Mutating a nanobody against a Clostridium tetratricopeptide repeat protein

The target is a tetratricopeptide repeat protein from Clostridium, or possibly one domain of it: MFEIIERDLEDILKEKIKSCNFAIENIDSLESIKHMDKVYLSRAQFRLTLIKEFNYDDTYEEVLKDVEEALKINPNNLNGQKLKVEVEELLKNS

The starting nanobody, numbered sequentially like the target, is: QVQLQESGGGLVQAGGSLRLSCAASGSSIEDALAGWYRQAPGKQREFVAISAKFYPIYAGSVKGRFTISRDNAKNTVYLQMNSLEPEDTAVYYCNVISDKQSYWGQGTQVTVSA

This is the structural model for those sequences.
Amino acid sequence: MFEIIERDLEDILKEKIKSCNFAIENIDSLESIKHMDKVYLSRAQFRLTLIKEFNYDDTYEEVLKDVEEALKINPNNLNGQKLKVEVEELLKNS
Amino acid sequence: QVQLQESGGGLVQAGGSLRLSCAASGSSIEDALAGWYRQAPGKQREFVAISAKFYPIYAGSVKGRFTISRDNAKNTVYLQMNSLEPEDTAVYYCNVISDKQSYWGQGTQVTVSA
Repeated sequence: MFEIIERDLEDILKEKIKSCNFAIENIDSLESIKHMDKVYLSRAQFRLTLIKEFNYDDTYEEVLKDVEEALKINPNNLNGQKLKVEVEELLKNS
Repeated sequence: QVQLQESGGGLVQAGGSLRLSCAASGSSIEDALAGWYRQAPGKQREFVAISAKFYPIYAGSVKGRFTISRDNAKNTVYLQMNSLEPEDTAVYYCNVISDKQSYWGQGTQVTVSA
């Protein structure tokens, strides 16, 4: 009988960040760079969640850098535009 | 304190659809992480989906079939489940994480018959 092991959101976020890191580190060897704005923006969202809910030491500046990379790739990404405003506000209040 | 109430479970034939609801009270979930886990008899609870602010995260087994969404005016998170299979049979639990605290509903049964 297997012991029941519960997996939590923190571990899921860390795994998703690792997947984003892999895509970003291998961007030149990927056949398509389509959707890389979403990869950067996903990493930004996951990092922000770890900071806010799990007390991680990442900084809002690191999150903003990912958002800005996403918007460089696709300036019309509405989620990126919204997240930029949010992170800039957090930086002003920190 | 956040209190959660699931609804929308039931019996459905394979290939069918259900929409689960999780109504929250006590605090707004607008800036919270809200999602769903499930537990079949004799198995460990497993992640299904979570609605982050911009990009939801899905378990691989449900991706493309399930869609999570929110209605902030009703303080409610939804799980639209399409193309249901017998292995989707489980008690589905709503989960909200806010202010470094995790809250759970009491669960709603979903049964998918062949």

All structures and binding outcomes here are predicted by computation, not measured.

The first candidate makes three mutations in the starting nanobody, our initial reference: Lys53Gly in CDR2, and Ser98Thr and Lys100Glu in CDR3. Lys53 forms a salt bridge with the target's Glu86, Ser98 grazes its Glu53, and Lys100 packs against and hydrogen-bonds to its Glu53 and Asn55. With these mutations, the predicted verdict is impaired binding. No reliable pose emerges. Removing two positive charges near target glutamates is a plausible cause, though no single mutation can be blamed.

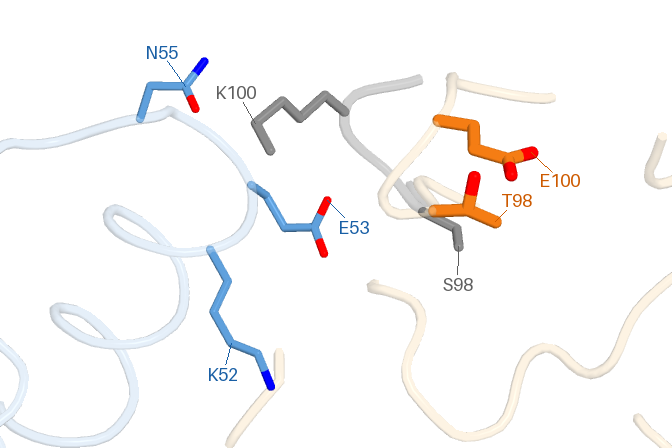
Lys100Glu and Ser98Thr, laid onto the reference pose near target Lys52, Glu53 and Asn55, with old side chains in gray, new ones in orange and target residues in blue. Dashes in these pictures mark polar contacts in a single prediction; the description keeps to bonds found in a majority of the models.

Next comes Tyr55Phe in CDR2, where the tyrosine packs against target Leu41 and Gln45 and makes a backbone hydrogen bond to Gln45. For this binder, predicted association is on par with the reference. Phenylalanine keeps the Gln45 contacts and leans on target Ser42, while the binder's Ile57 reaches target Lys16. The hydroxyl seems dispensable in this setting.

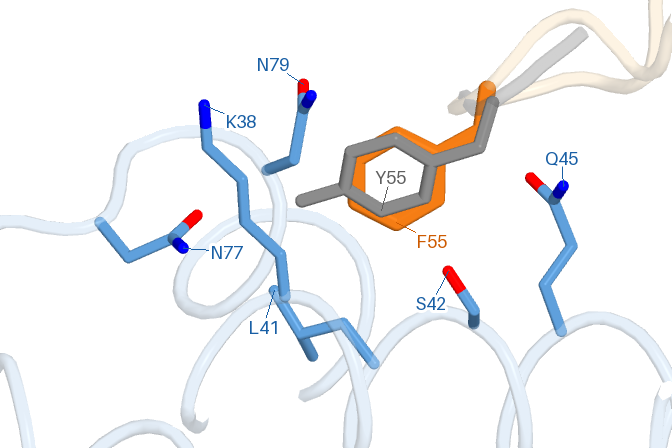
Tyr55Phe with target Leu41, Ser42 and Gln45.

Another candidate combines Glu30Ser in CDR1, Ala52Gly in CDR2 and Ser102Arg in CDR3. Of the original residues, only Ala52 has a steady contact, with target Gln45. All told, the variant is predicted to bind about as well as the reference. Ser30 and Gly52 have no lasting partner, and Arg102 only brushes target Phe54. Either each mutation matters little here or their effects cancel.

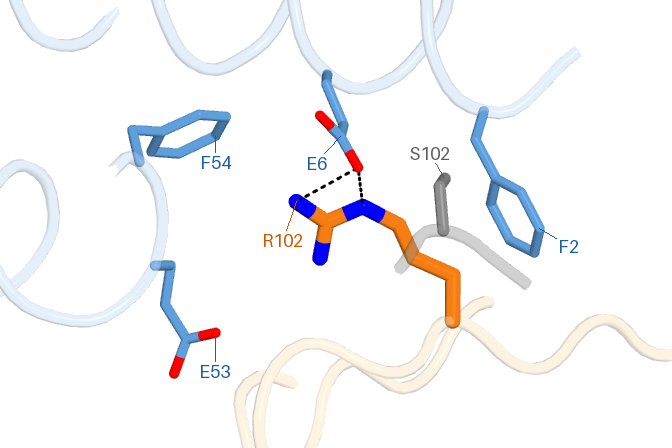
Ser102Arg with target Glu6, Glu53 and Phe54.

Consider Lys100Leu, which replaces the lysine lying against target Glu53 and Asn55. Relative to the reference, predicted affinity is lowered, and the complex cannot be modelled with confidence. Leucine offers hydrocarbon for packing but no charge or side-chain hydrogen bonds, which this polar patch probably needs.

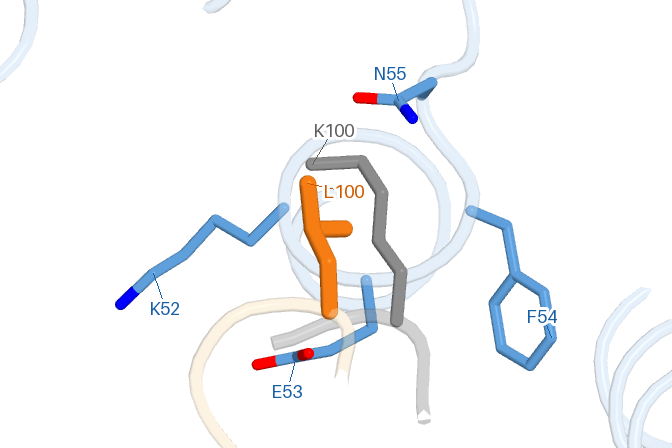
Lys100Leu with target Lys52, Glu53, Phe54 and Asn55.

Ile57Trp enlarges a CDR2 residue that rests on target Phe46. The predicted outcome is a loss of affinity, with no dependable pose. Both side chains are hydrophobic, so the likely trouble is shape: a broad, rigid indole may not fit where isoleucine does.

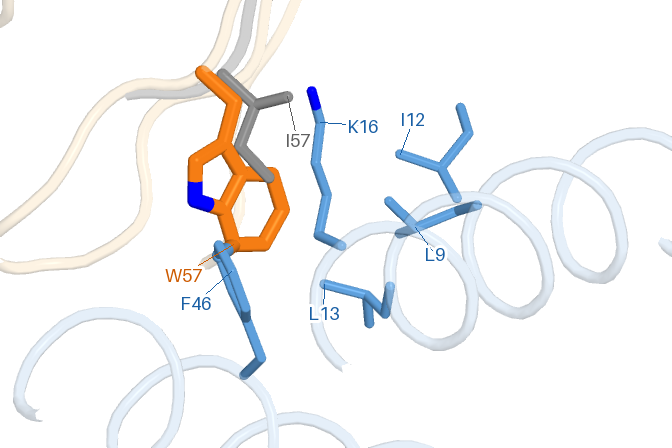
Ile57Trp with target Leu13, Lys16 and Phe46.

In CDR3, Asp99 makes only glancing contact with target Glu53. If Asp99Asn is introduced, predicted binding is essentially unchanged. Asn99 gains a backbone hydrogen bond to Glu53, and the binder's Ile57 meets target Lys16. Removing a negative charge beside a glutamate sounds helpful, but it is not enough to displace the reference.

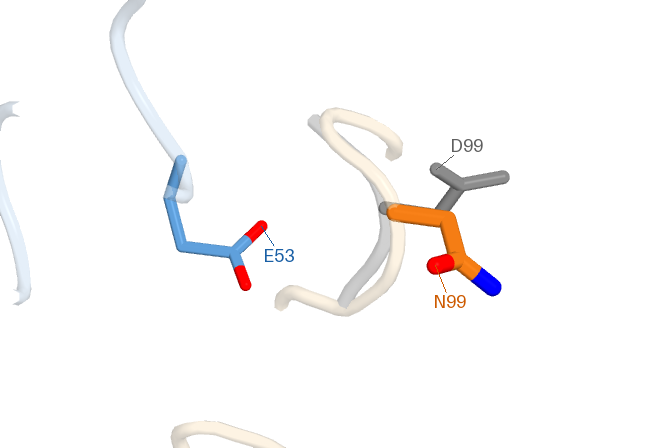
Asp99Asn with target Glu53.

The next candidate carries Ala52Asn, Tyr55Lys and Asp99Ala. Ala52 and Tyr55 both sit against target Gln45, Tyr55 also touches Leu41, and Asp99 skims Glu53. Predicted association is disfavored relative to the reference, and the binder's placement becomes uncertain. Losing the ring at 55 or crowding position 52 could be responsible, but the three mutations cannot be separated.

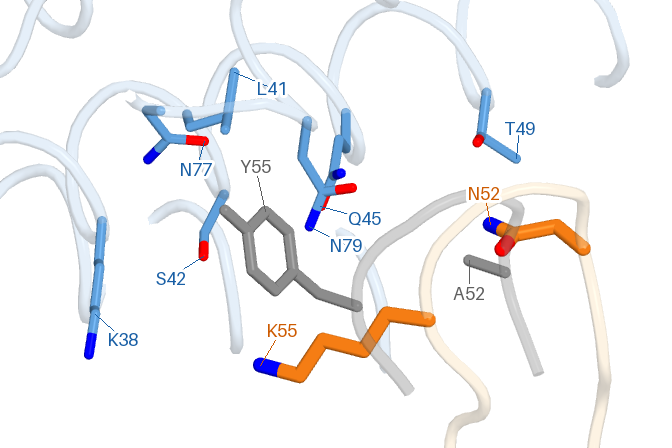
Tyr55Lys and Ala52Asn with target Leu41, Gln45 and Thr49.

Ser98Tyr puts a large aromatic residue where serine just reaches target Glu53. All told, this variant is predicted to bind about the same. The tyrosine makes no more of Glu53 than serine does, suggesting that this position lies at the margin of the interface.

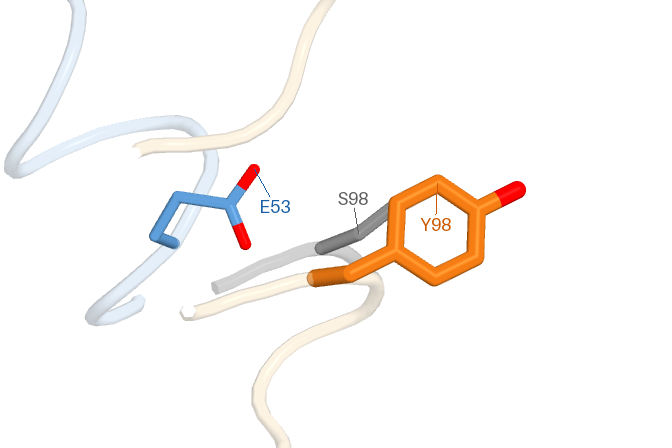
Ser98Tyr with target Glu53.

Consider Ile50Ser, which shrinks a CDR2 side chain packed against target Leu9. Predicted affinity is neither clearly raised nor lowered. Serine keeps only a faint contact, but the binder's framework residue Phe47 now packs against Leu9, which may make up for the loss.

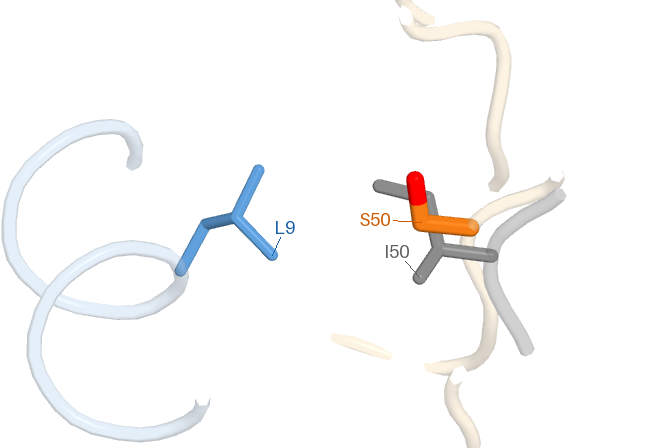
Ile50Ser with target Leu9.

Ser98Lys swaps the serine grazing target Glu53 for a positive charge. The prediction is no real change in affinity. The lysine finds no steady partner, so placing opposite charges near each other does not guarantee a salt bridge.

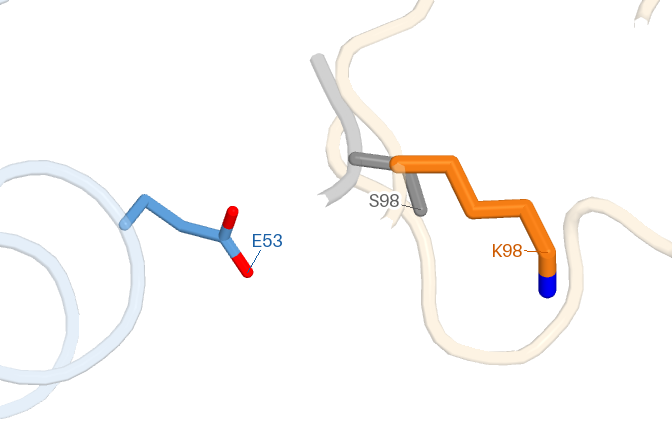
Ser98Lys with target Glu53.

The binder's Phe54, in CDR2, packs against target Asn79, Lys82 and Leu83 and makes a backbone hydrogen bond to Gln45. If Phe54Gly is introduced, the predicted verdict is impairment. No convincing pose remains. Glycine removes the whole ring and makes the loop more flexible, probably costing the binder an anchor.

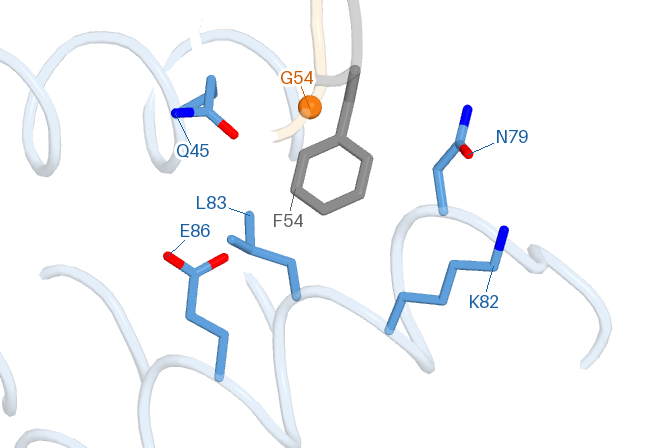
Phe54Gly with target Gln45, Asn79, Lys82, Leu83 and Glu86.

Phe54Tyr adds a hydroxyl to that same ring beside target Asn79, Lys82 and Leu83. For this binder, predicted association is favored over the reference. Tyr54 keeps the old contacts, packs against Gln45 and hydrogen-bonds to target Glu86. Nearby, the binder's Tyr55 picks up target Lys38, and Ile57 picks up Lys16. The likely benefit is a hydrogen-bond donor reaching a carboxylate at no cost to packing. This candidate becomes the reference.

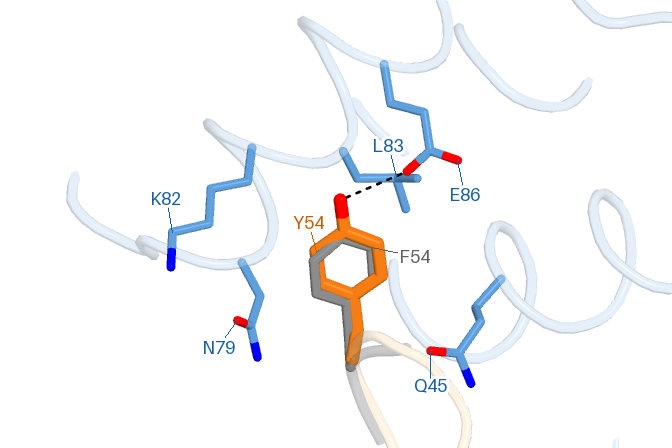
Phe54Tyr with target Gln45, Asn79, Lys82, Leu83 and Glu86.

Asp99Asn returns on this background, where the aspartate still only skims target Glu53. All told, the variant is predicted to bind much as the reference does. The backbone hydrogen bond to Glu53 reappears, while the binder's Tyr55 loses target Lys38. The mutation is again tolerated but not kept.

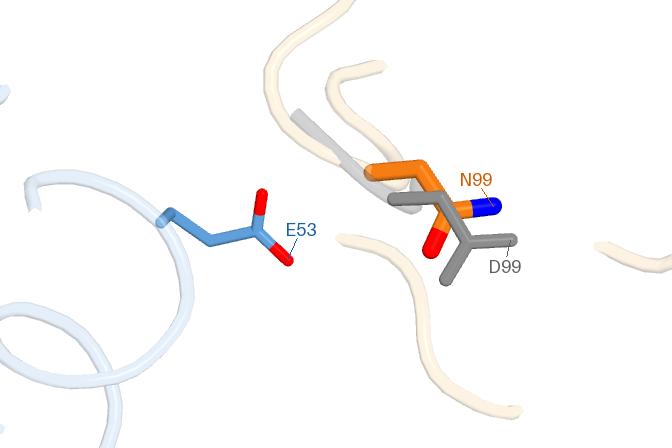
Asp99Asn with target Glu53.

Consider Tyr55Arg, Lys100Gln and Ser102Asn together. Tyr55 packs against target Lys38, Leu41, Gln45 and Asn79, Lys100 holds Glu53 and Asn55, and Ser102 brushes Glu6. Predicted affinity is sharply lowered, with no trustworthy pose. Well-connected residues in both CDR2 and CDR3 change at once, which may explain the size of the drop, though their shares are unknown.

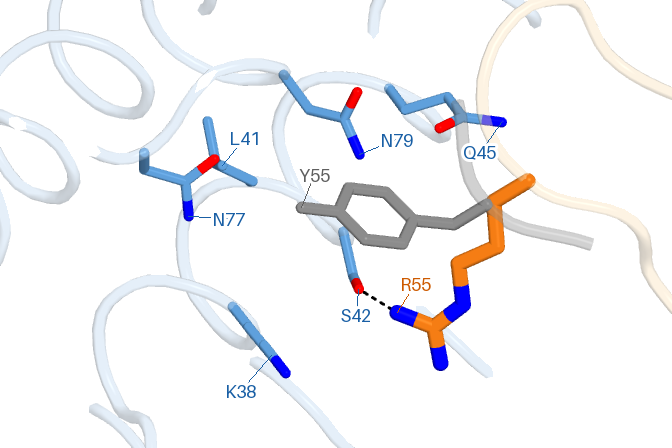
Tyr55Arg with target Lys38, Leu41, Gln45 and Asn79.

Tyr54Thr replaces the ring that packs against target Gln45, Asn79, Lys82 and Leu83 and hydrogen-bonds to Glu86. The predicted outcome is a loss of affinity, and the pose is unresolved. Threonine has a hydroxyl too, but is probably too short to fill the site or reach Glu86. Together with the glycine result, this suggests that the ring is the main requirement.

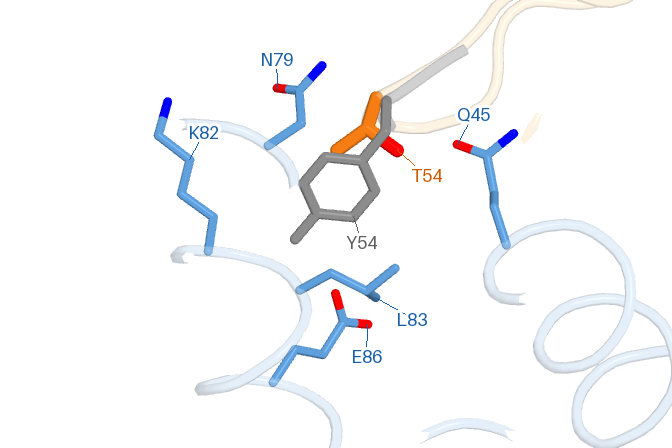
Tyr54Thr, laid onto the reference pose, with target Gln45, Lys82, Leu83 and Glu86.

Ser98 still sits at the fringe of target Glu53. If Ser98Gln is introduced, predicted binding stays about level. Glutamine touches Glu53 just as lightly, although the binder's Lys100 adds packing against target Lys52. Like tyrosine and lysine, it appears to find little to hold, and the reference stays.

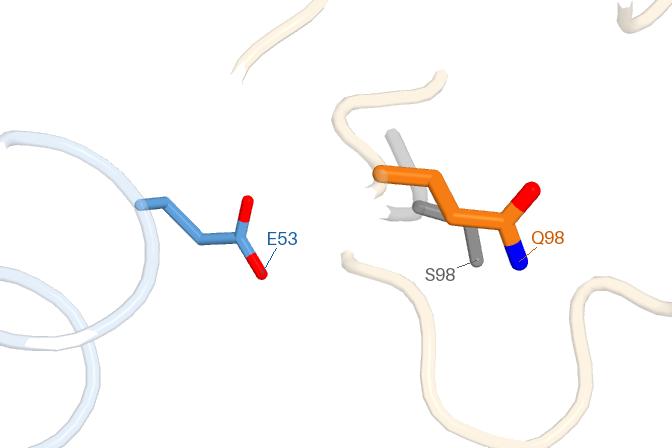
Ser98Gln with target Glu53.

Ser102Arg now comes alone, replacing a serine in light contact with target Glu6. Predicted association is strongly favored over the reference. Arg102 forms a salt bridge with Asp8, in the acidic loop near the target's N-terminus. The binder's framework joins in: Tyr37 packs against and hydrogen-bonds to Asp8, and Phe47 makes a backbone-to-backbone hydrogen bond with target Arg7. The arginine plausibly draws this loop onto the nanobody.

The same mutation made no such bridge alongside Glu30Ser and Ala52Gly, before Tyr54 was present. Its value seems to depend on context, though the contacts do not show why. The candidate with Phe54Tyr and Ser102Arg becomes the reference.

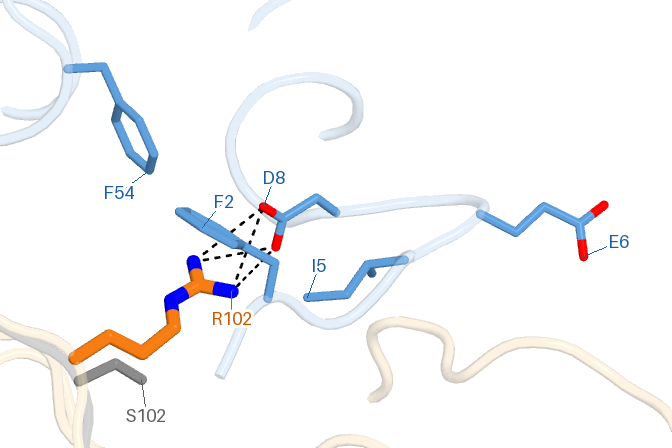
Ser102Arg with target Ile5, Glu6, Asp8 and Phe54.

The next candidate adds Pro56Glu, Ser98Gln and Asp99Asn. Pro56, in CDR2, has no steady target contact, and the other two only graze target Glu53. All told, this variant is predicted to bind more strongly, and it becomes the reference. Glu56 has no stable partner, Gln98 stays peripheral, and Asn99 makes its backbone hydrogen bond to Glu53.

Elsewhere, the binder's Leu33 gains packing against target Glu53, and Tyr55 against Leu13 and Gln45. Framework residues Tyr37, Arg45 and Phe47 lose hydrogen bonds to the backbone of target Leu9, Glu6 and Arg7, respectively. The binder seems to settle a little differently. Ser98Gln and Asp99Asn were each neutral on earlier backgrounds and Pro56Glu is untested alone, so the credit belongs to the set.

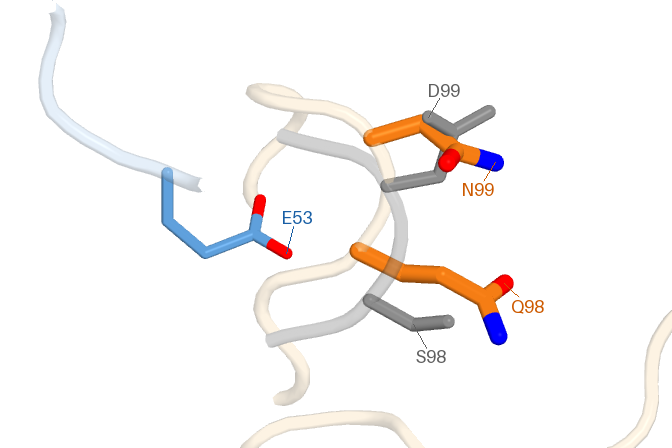
Asp99Asn and Ser98Gln with target Glu53.

Consider Arg102Tyr, at the position that forms the salt bridge with target Asp8. Relative to the reference, predicted affinity is lowered. Tyr102 packs against target Phe54 instead, and the binder's Tyr37 loses its packing against Asp8. Aromatic contact apparently cannot replace the charge pair, and the arginine stays.

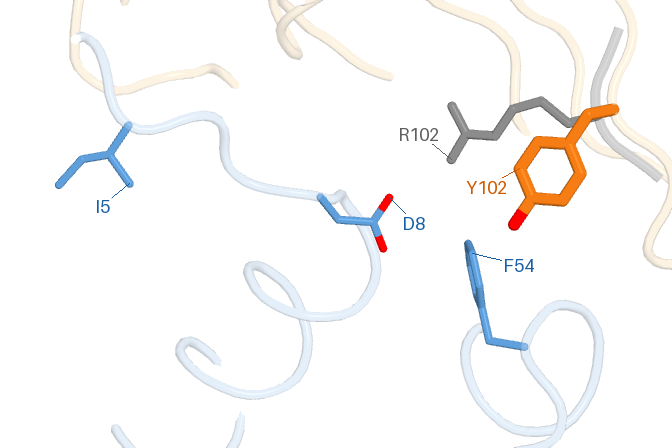
Arg102Tyr with target Ile5, Asp8 and Phe54.

The best design overall carries Phe54Tyr, Pro56Glu, Ser98Gln, Asp99Asn and Ser102Arg. It is predicted to bind far better than the starting nanobody, with a confidently modelled interface. Its sequence is: QVQLQESGGGLVQAGGSLRLSCAASGSSIEDALAGWYRQAPGKQREFVAISAKYYEIYAGSVKGRFTISRDNAKNTVYLQMNSLEPEDTAVYYCNVIQNKQRYWGQGTQVTVSA

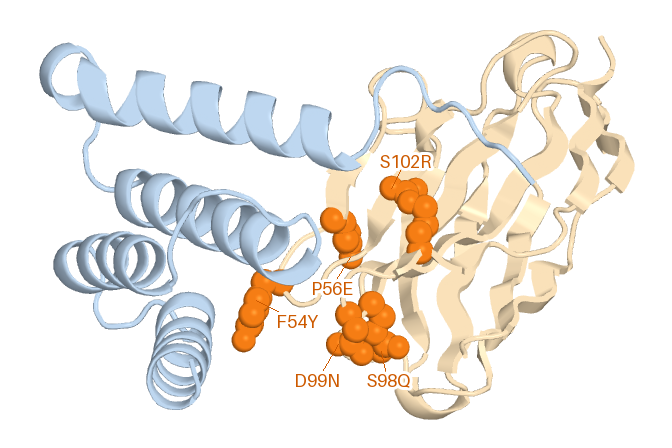
The final complex, with the target in pale blue, the binder in pale orange and side chains that differ from the start as orange spheres.

Against this target, the predictions favor aromatic and aliphatic packing on the helices, with positive charges placed at specific acidic residues. In CDR2, they favor tyrosine at 54, whose ring lies against target Gln45 and Leu83 while its hydroxyl reaches Glu86, the salt-bridge partner of the binder's Lys53. Position 55 appears to suit an aromatic ring, which in the final design meets target Leu13, Gln45, Phe46 and Thr49. Isoleucine suits 57, against target Leu13 and Lys16.

In CDR3, they favor lysine at 100 for target Lys52, Glu53 and Asn55, and arginine at 102 for Asp8, which gives the largest predicted gain. The framework supports this side of the interface, with Tyr37, Arg45 and Trp104 holding the target's N-terminal loop and Phe47 resting on its Ile12. Position 98 accepts varied side chains, 99 takes aspartate or asparagine, and 50 tolerates serine.

The predictions argue against small residues at 54, tryptophan at 57, leucine at 100 and tyrosine in place of Arg102. They also caution against a positive charge at 55, glutamate or glutamine at 100, and losing Lys53, although those mutations appear only in combinations.